The target is a TetR family transcriptional regulator from Gammaproteobacteria.

Target sequence: MGSAHKREKKPEAVRRALLDCAARIAIEHGLARVTVQAVADAADVTKGGLLHHFASKQALLDALFVDLADAYENEIEARMAGRRHATGVFTRAYVETVIADVAEPSSRPRAILAVLAIGDARMRALWAERFARMLGRHADTDDTLDLATLRFAADGYWLSELIGSDPRDPARVRDSLLQSIAVA

Starting minibinder sequence: SRLEQLRNKLYHLQYYYKYLAFLLMAYAREAIEEGSEESREKAKAIQEQMKYLEEKMEKLRKEIEEEEKKES

Computed backbone of the complex, before any changes:
């Protein structure tokens, strides 16, 4: 008898595949090419199967944004593990996370997060809200103009690398930024 | 050293400036193409911050020049 392909995969595995395919299409072909049909085809599901998980293209992109933002926040949190409330602990973790995105091929999914946020005012607001919550949890150690400057510098470097306008070694940039962060 | 600290600070401001330039492009595009008044106001605020950074960087460049003379 034939396989149970219609129903054999768990709903979360299908959802995961849809998000991964959407991310891949965005990286390789641009956000304009992320359509319900293209993502469904890439994930080997029907358009109706996709719509069961995401009611619209916008719902798919919203879910992709949340997925990538959560992953990015988790990376930052992981880099703070084992540290106490030292001055600049969040800023150090943030800088290291941003620079790691430049240095590792796997950082392409996070490039999509930045592009979604830069290209869409609503998503920029959602990211700003998430960032404000992260910073707020570390306000006593990290909410200063000097440390904010270093976080913005890391962002500026990352964006410059994304468009190929700055060939500088990520390790040198990281070391320069970290030298200016006090660790108490 | 004092000179290394000044150079690092200038270096970091230069990247911060690049970040603002990227952000300005996004808001300026939205202000023009979508007629967004909110995006226009954000673009103006970003331009003001960029001007402030230009002044800070110029001051730092002069401090670096003075410090280099002390070491020559």
């Amino acid at each position: 008898m034939g396989s149970a392909h219609k129903r054999e995969k768990k709903p979360e595995a299908v959802r995961r595949a849809l998000l991964d395919c959407a991310a891949r299409i965005a990286i390789e072909h641009g956000l304009a090419r992320v359509t319900v049909q293209a993502v469904a085809d890439a994930a080997d599901v029907t358009k109706g199967g996709l719509l069961h998980h995401f009611a619209s293209k916008q719902a798919l992109l919203d879910a992709l944004f949340v997925d990538l933002a959560d992953a990015y926040e988790n990376e930052i949190e992981a880099r703070m593990a084992g540290r106490r409330h030292a001055t600049g602990v969040f800023t150090r973790a943030y800088v290291e996370t941003v620079i790691a995105d430049v240095a590792e091929p796997s950082s392409r999914p996070r490039a999509i997060l930045a592009v979604l946020a830069i290209g869409d005012a609503r998503m920029r607001a959602l990211w700003a809200e998430r960032f404000a919550r992260m910073l707020g949890r570390h306000a006593d150690t990290d909410d200063t103009l000097d440390l904010a400057t270093l976080r913005f510098a890391a962002d500026g470097y990352w964006l410059s690398e994304l468009i190929g306008s700055d060939p500088r070694d990520p390790a040198r940039v990281r070391d320069s930024l970290l030298q200016s962060i006090a660790v108490a | 050293s004092r000179l290394e600290q000044l150079r690092n600070k200038l270096y970091h401001l230069q990247y911060y400036y690049k970040y603002l330039a990227f952000l300005l492009m996004a808001y300026a595009r939205e202000a023009i193409e979508e007629g967004s008044e909110e995006s226009r106001e954000k673009a103006k605020a970003i331009q003001e911050q960029m001007k402030y950074l230009e002044e800070k960087m110029e001051k730092l460049r002069k401090e670096i020049e003075e410090e280099e003379k002390k070491e020559s």

All structures and binding outcomes here are computed predictions, not measurements.

The first variant makes the replacement H12Q in the binder's first helix, where the histidine rests against target L150 and L177 and hydrogen bonds to target S176. The change is computed to be highly unfavorable, and the starting design remains the running best. No reliable bound arrangement emerges, so there are no new contacts to inspect. Glutamine can also form hydrogen bonds, but its flexible, polar side chain may sit poorly beside two leucines.

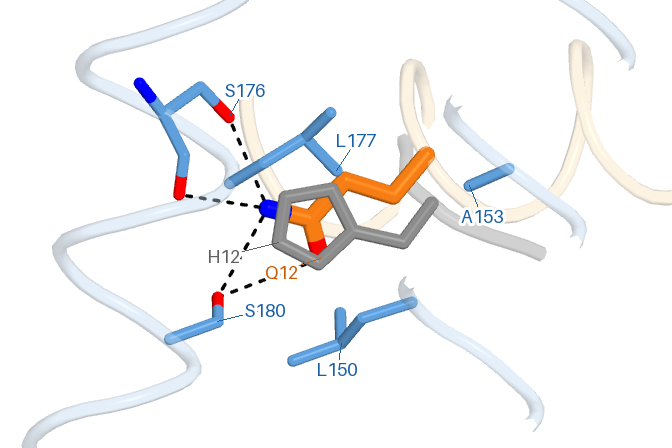
H12Q near target L150, S176 and L177, with the old side chain in gray, the new one in orange and target residues in blue. The close-ups each come from a single predicted structure, whose polar contacts are dashed; the description keeps to bonds found in a majority of the models.

Y15N replaces a binder tyrosine that lies against target A153, G156, Y157 and D166 and hydrogen bonds to D166 and R168. This is expected to hurt badly. The binder can no longer be placed with confidence, plausibly because asparagine is too short to cover that surface and still reach the polar partners.

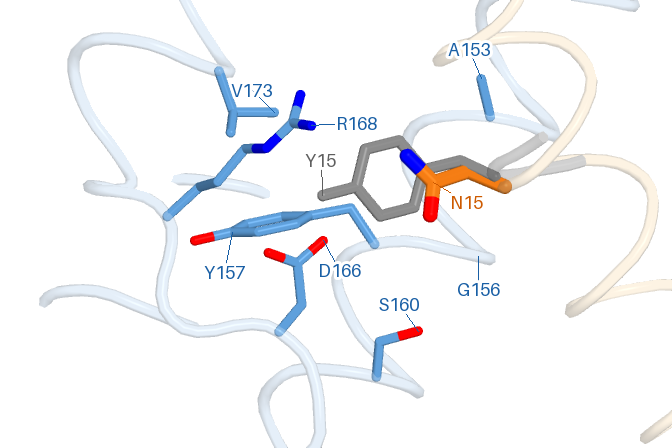
Y15N among target A153, G156, Y157, D166 and R168.

Farther along the helix, Y27K changes a tyrosine that both packs against and hydrogen bonds to target R124. The result is computed to be strongly unfavorable. No dependable complex is predicted, and one likely cause is that lysine brings a positive charge next to the positive arginine.

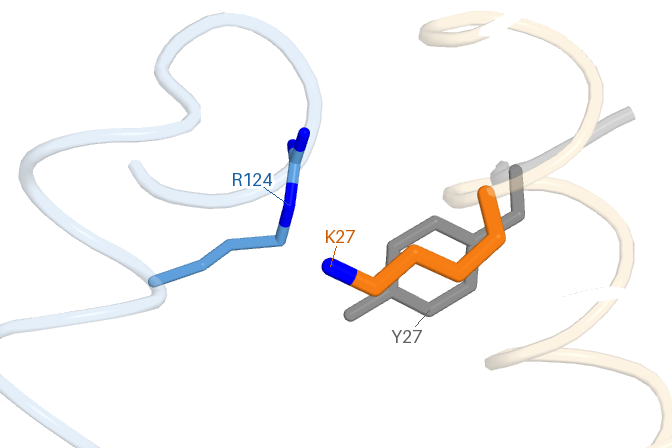
Y27K beside target R124.

H12Y puts a larger aromatic ring where the binder's histidine meets target L150, S176 and L177. It is expected to hurt severely. The binding geometry becomes uncertain, perhaps because tyrosine is too bulky for the space.

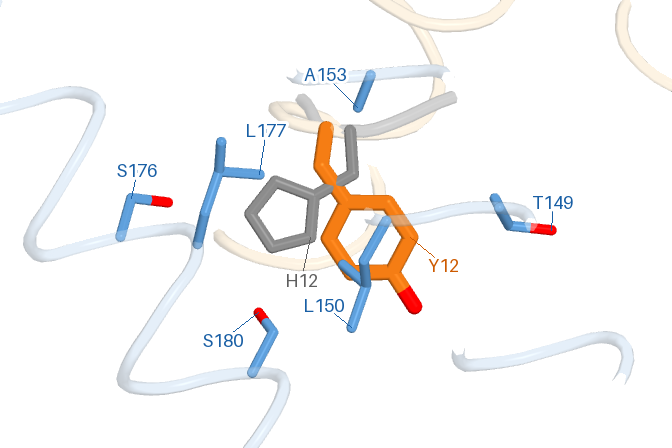
H12Y near target L150, A153, S176 and L177.

The next variant combines H12V, K18D and E30Y. Besides the histidine's contacts, these replacements involve two salt bridges, from binder K18 to target D166 and from binder E30 to target R124. Together they are computed to be highly unfavorable, and they yield no trustworthy structure. Aspartate may repel D166 and tyrosine cannot match the charge of R124, but no single replacement can be blamed.

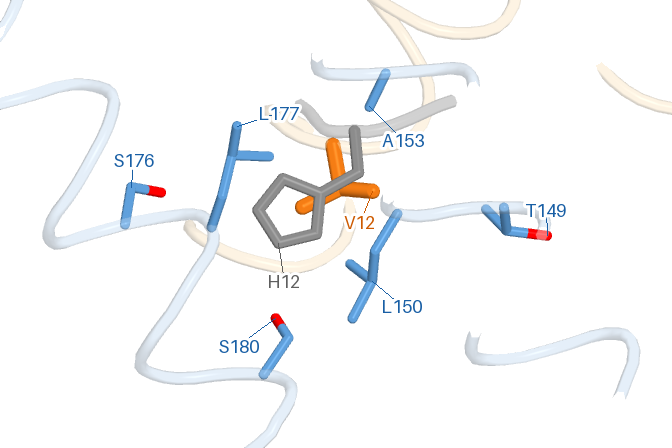
H12V near target L150, A153, S176 and L177.

A26I enlarges a binder alanine that sits against target I118. It is expected to help greatly, and this variant becomes the running best. The isoleucine touches both I118 and R124 of the target, suggesting that a larger hydrophobic side chain fills space that alanine leaves open. The gain comes even though binder Y15 loses its hydrogen bond to target R168 and binder Y27 loosens its packing against R124.

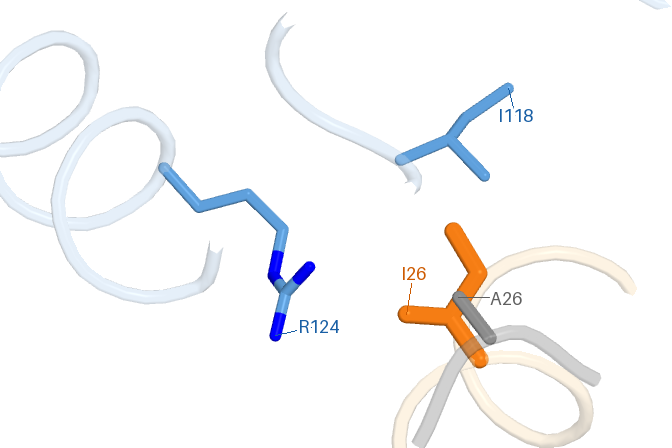
A26I beside target I118 and R124.

On this background, H12A removes the ring that contacts target L150 and L177 and hydrogen bonds to S176. The effect is computed to be roughly neutral, so the running best keeps its histidine. Alanine only grazes target L150, A153 and L177. The histidine's hydrogen bond therefore looks dispensable, and the earlier single replacements here probably suffer more from the poor fit of what they add than from what they remove.

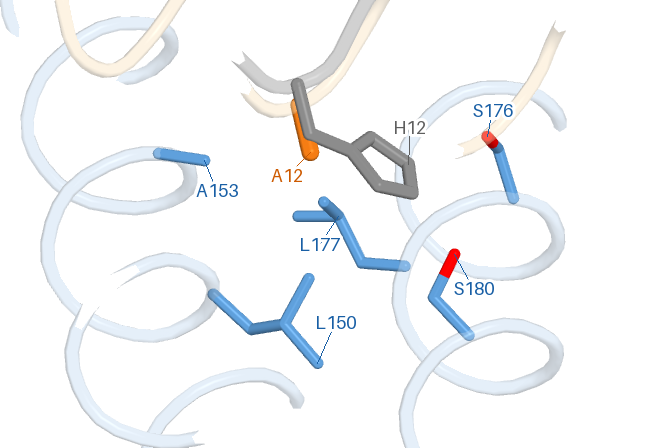
H12A near target L150, A153, S176 and L177.

F22Y, Y27E and R29W come together. In the running best, F22 lies against target I118 and L159, Y27 brushes target R124, and R29 has no lasting partner on the target. The combination is expected to hurt greatly, with no convincing bound structure. A hydroxyl in the hydrophobic surroundings of binder position 22 could be costly, although its effect cannot be separated from the others.

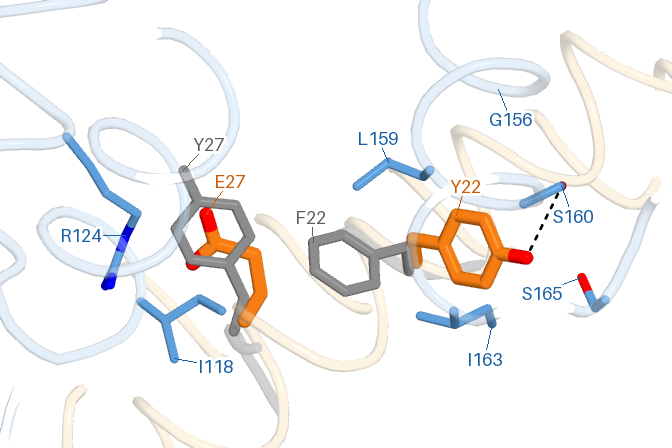
F22Y and Y27E with target I118, R124, L159 and I163.

Near the binder's amino terminus, E4H replaces a glutamate in faint contact with target Q179. This variant is computed to be unfavorable. Yet the histidine gains a hydrogen bond to Q179, and binder Y15 recovers its bond to target R168. The contacts do not explain the result, a reminder that added hydrogen bonds need not improve a design.

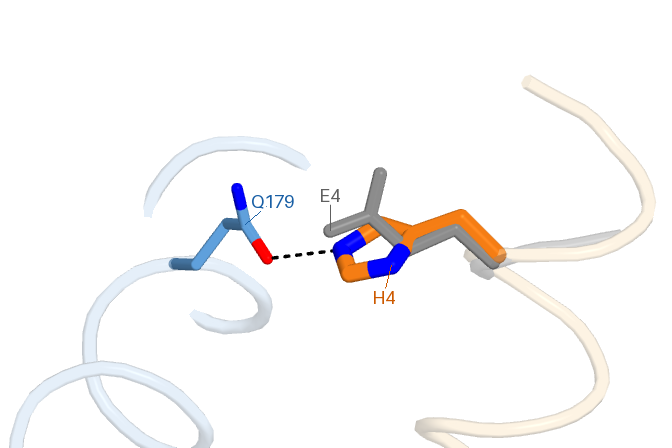
E4H beside target Q179.

Y11L exchanges a binder tyrosine that leans on target R168 and hydrogen bonds to it. The replacement is expected to help and joins the running best. Leucine keeps the packing against R168, while binder Y15 now hydrogen bonds to that arginine and contacts target V173, and binder N8 settles against target S176. The smaller side chain may let its neighbors fit more closely.

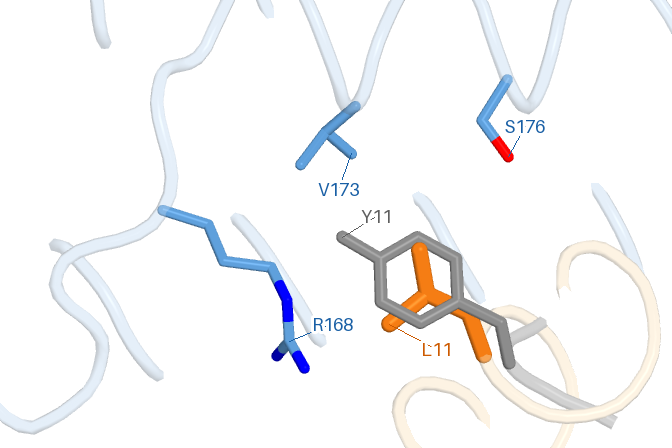
Y11L with target R168, V173 and S176.

Q14E adds a negative charge at a binder position with no persistent target contact. It is expected to make little difference and is not carried forward. The glutamate just brushes target R168, apparently too loosely for the opposite charges to matter.

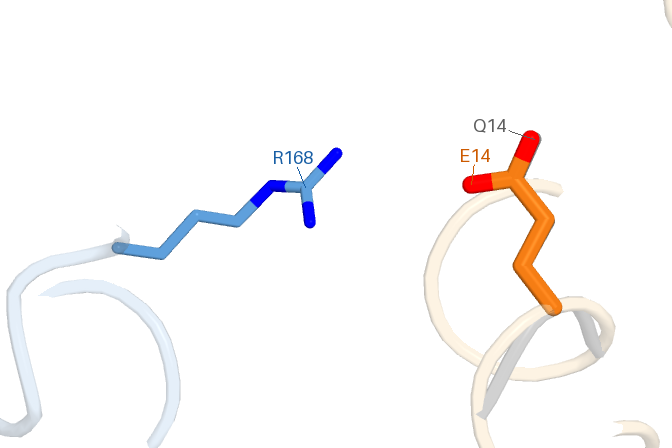
Q14E beside target R168.

Another variant joins Q5L, H12A and K59E. Binder H12 still contacts target L150, S176 and L177, whereas Q5 and the second-helix residue K59 have no regular target partners. The set is computed to be favorable, and all three replacements enter the running best. Binder L5 lightly touches target V183, A12 skims target L150, A153 and L177, and E59 makes no steady contact. Elsewhere, binder Y15, F22 and Y27 gain packing against target R168, I163 and R124, respectively. The helix may seat better as a whole, but no one replacement earns the credit, and H12A alone is neutral on the earlier background.

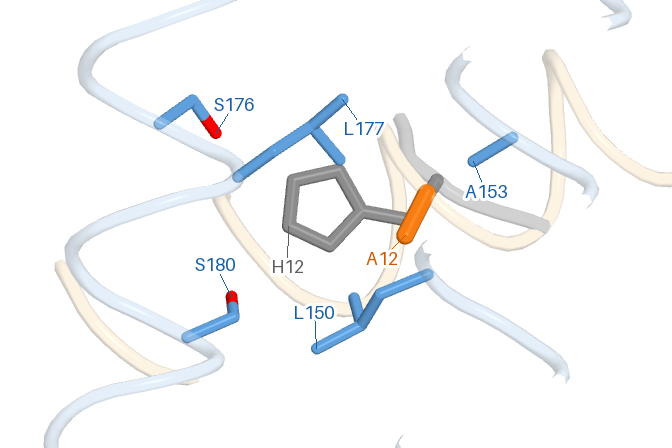
H12A with target L150, A153, S176, L177 and S180.

E4M puts a hydrophobic side chain in place of the binder glutamate that grazes target Q179. Predicted binding is essentially unchanged, and the running best stays. Methionine makes the same glancing contact, suggesting that this peripheral site offers it little to pack against.

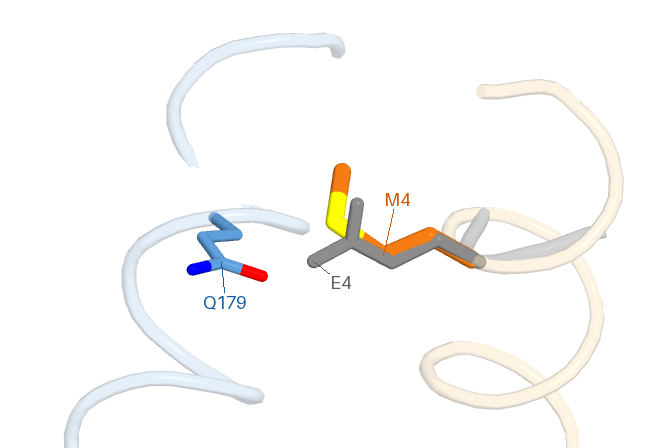
E4M beside target Q179.

K18L swaps the binder lysine that forms a salt bridge with target D166 for an uncharged residue. This is expected to hurt. Leucine makes only marginal contact with target S160, which probably cannot compensate for the lost charge pair.

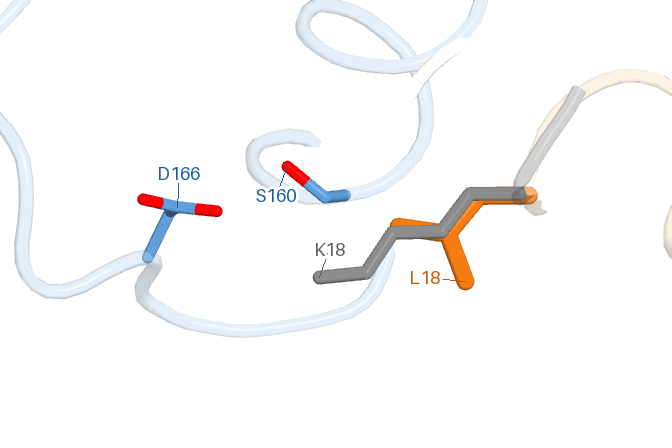
K18L with target S160 and D166.

Y15I changes the binder tyrosine that now packs against target A153, G156, Y157, D166, R168 and V173 and hydrogen bonds to D166. The variant is computed to be highly unfavorable, and its position on the target is unresolved. Taken with Y15N, this suggests that neither polarity nor hydrophobicity alone substitutes for a long, flat ring tipped with a hydroxyl.

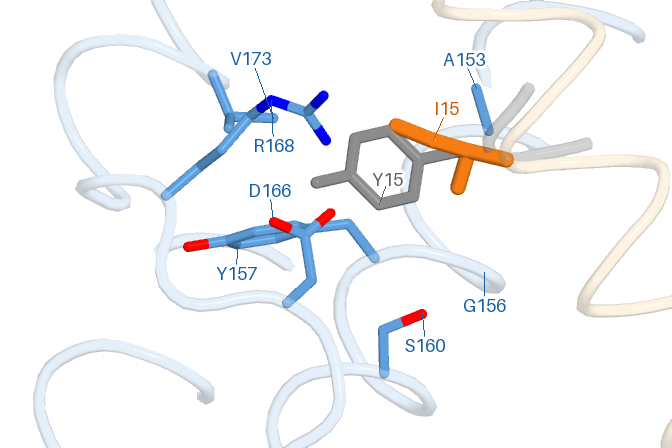
Y15I among target A153, G156, Y157, D166, R168 and V173.

L11N, Y15I and E30W together alter the binder leucine against target R168, the same extensively packed tyrosine, and the glutamate paired with target R124. They are expected to hurt severely, and no reliable complex results. Y15I is damaging enough alone to account for this, so the variant says little about the other two replacements.

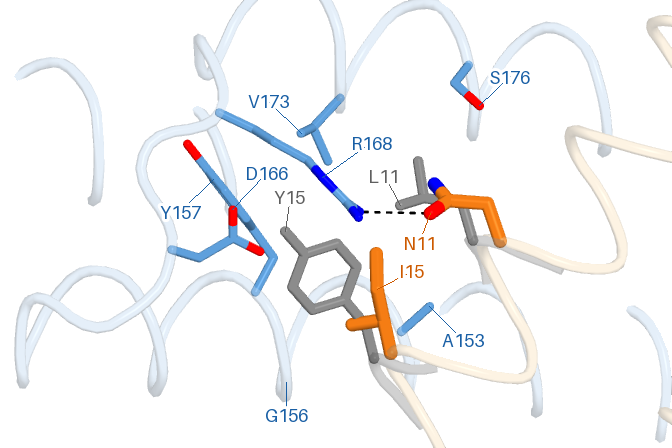
Y15I and L11N with target Y157, D166, R168, V173 and S176.

The best design overall carries Q5L, Y11L, H12A, A26I and K59E. It has a confidently modelled interface and is predicted to bind far better than the starting design.

Final sequence: SRLELLRNKLLALQYYYKYLAFLLMIYAREAIEEGSEESREKAKAIQEQMKYLEEKMEELRKEIEEEEKKES

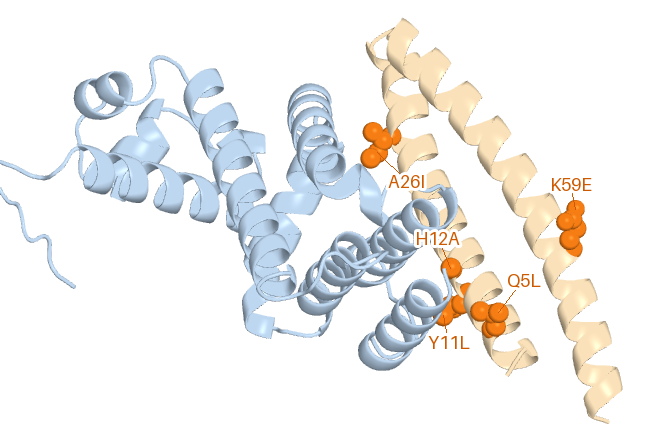
The whole final complex, with the target in pale blue, the binder in pale orange and side chains that differ from the start as orange spheres.

Against this target, the predictions favor a binder helix with an aromatic center. Binder Y15 lies across the surface around target G156 and Y157 and hydrogen bonds to D166, and both substitutes tried there fare poorly. Binder Y16 and Y19 meet target F152, and F22 covers target I118, L159 and I163, though none of these three is tested alone. On either side, the predictions prefer aliphatic packing, with leucine at binder position 11 against target R168 and, above all, isoleucine at 26 against target I118.

The favored design also keeps charges complementary, pairing binder K18 with target D166 and binder E30 with target R124, although only the lysine's value is tested by itself. It retains Y27 against that same arginine and N8 as a hydrogen-bond partner for target S176 and Q179. Binder position 12 accepts histidine or alanine. The predictions argue against glutamine or tyrosine there, histidine at position 4, lysine at 27, loss of the positive charge at 18, and trading the ring of Y15 for a shorter side chain.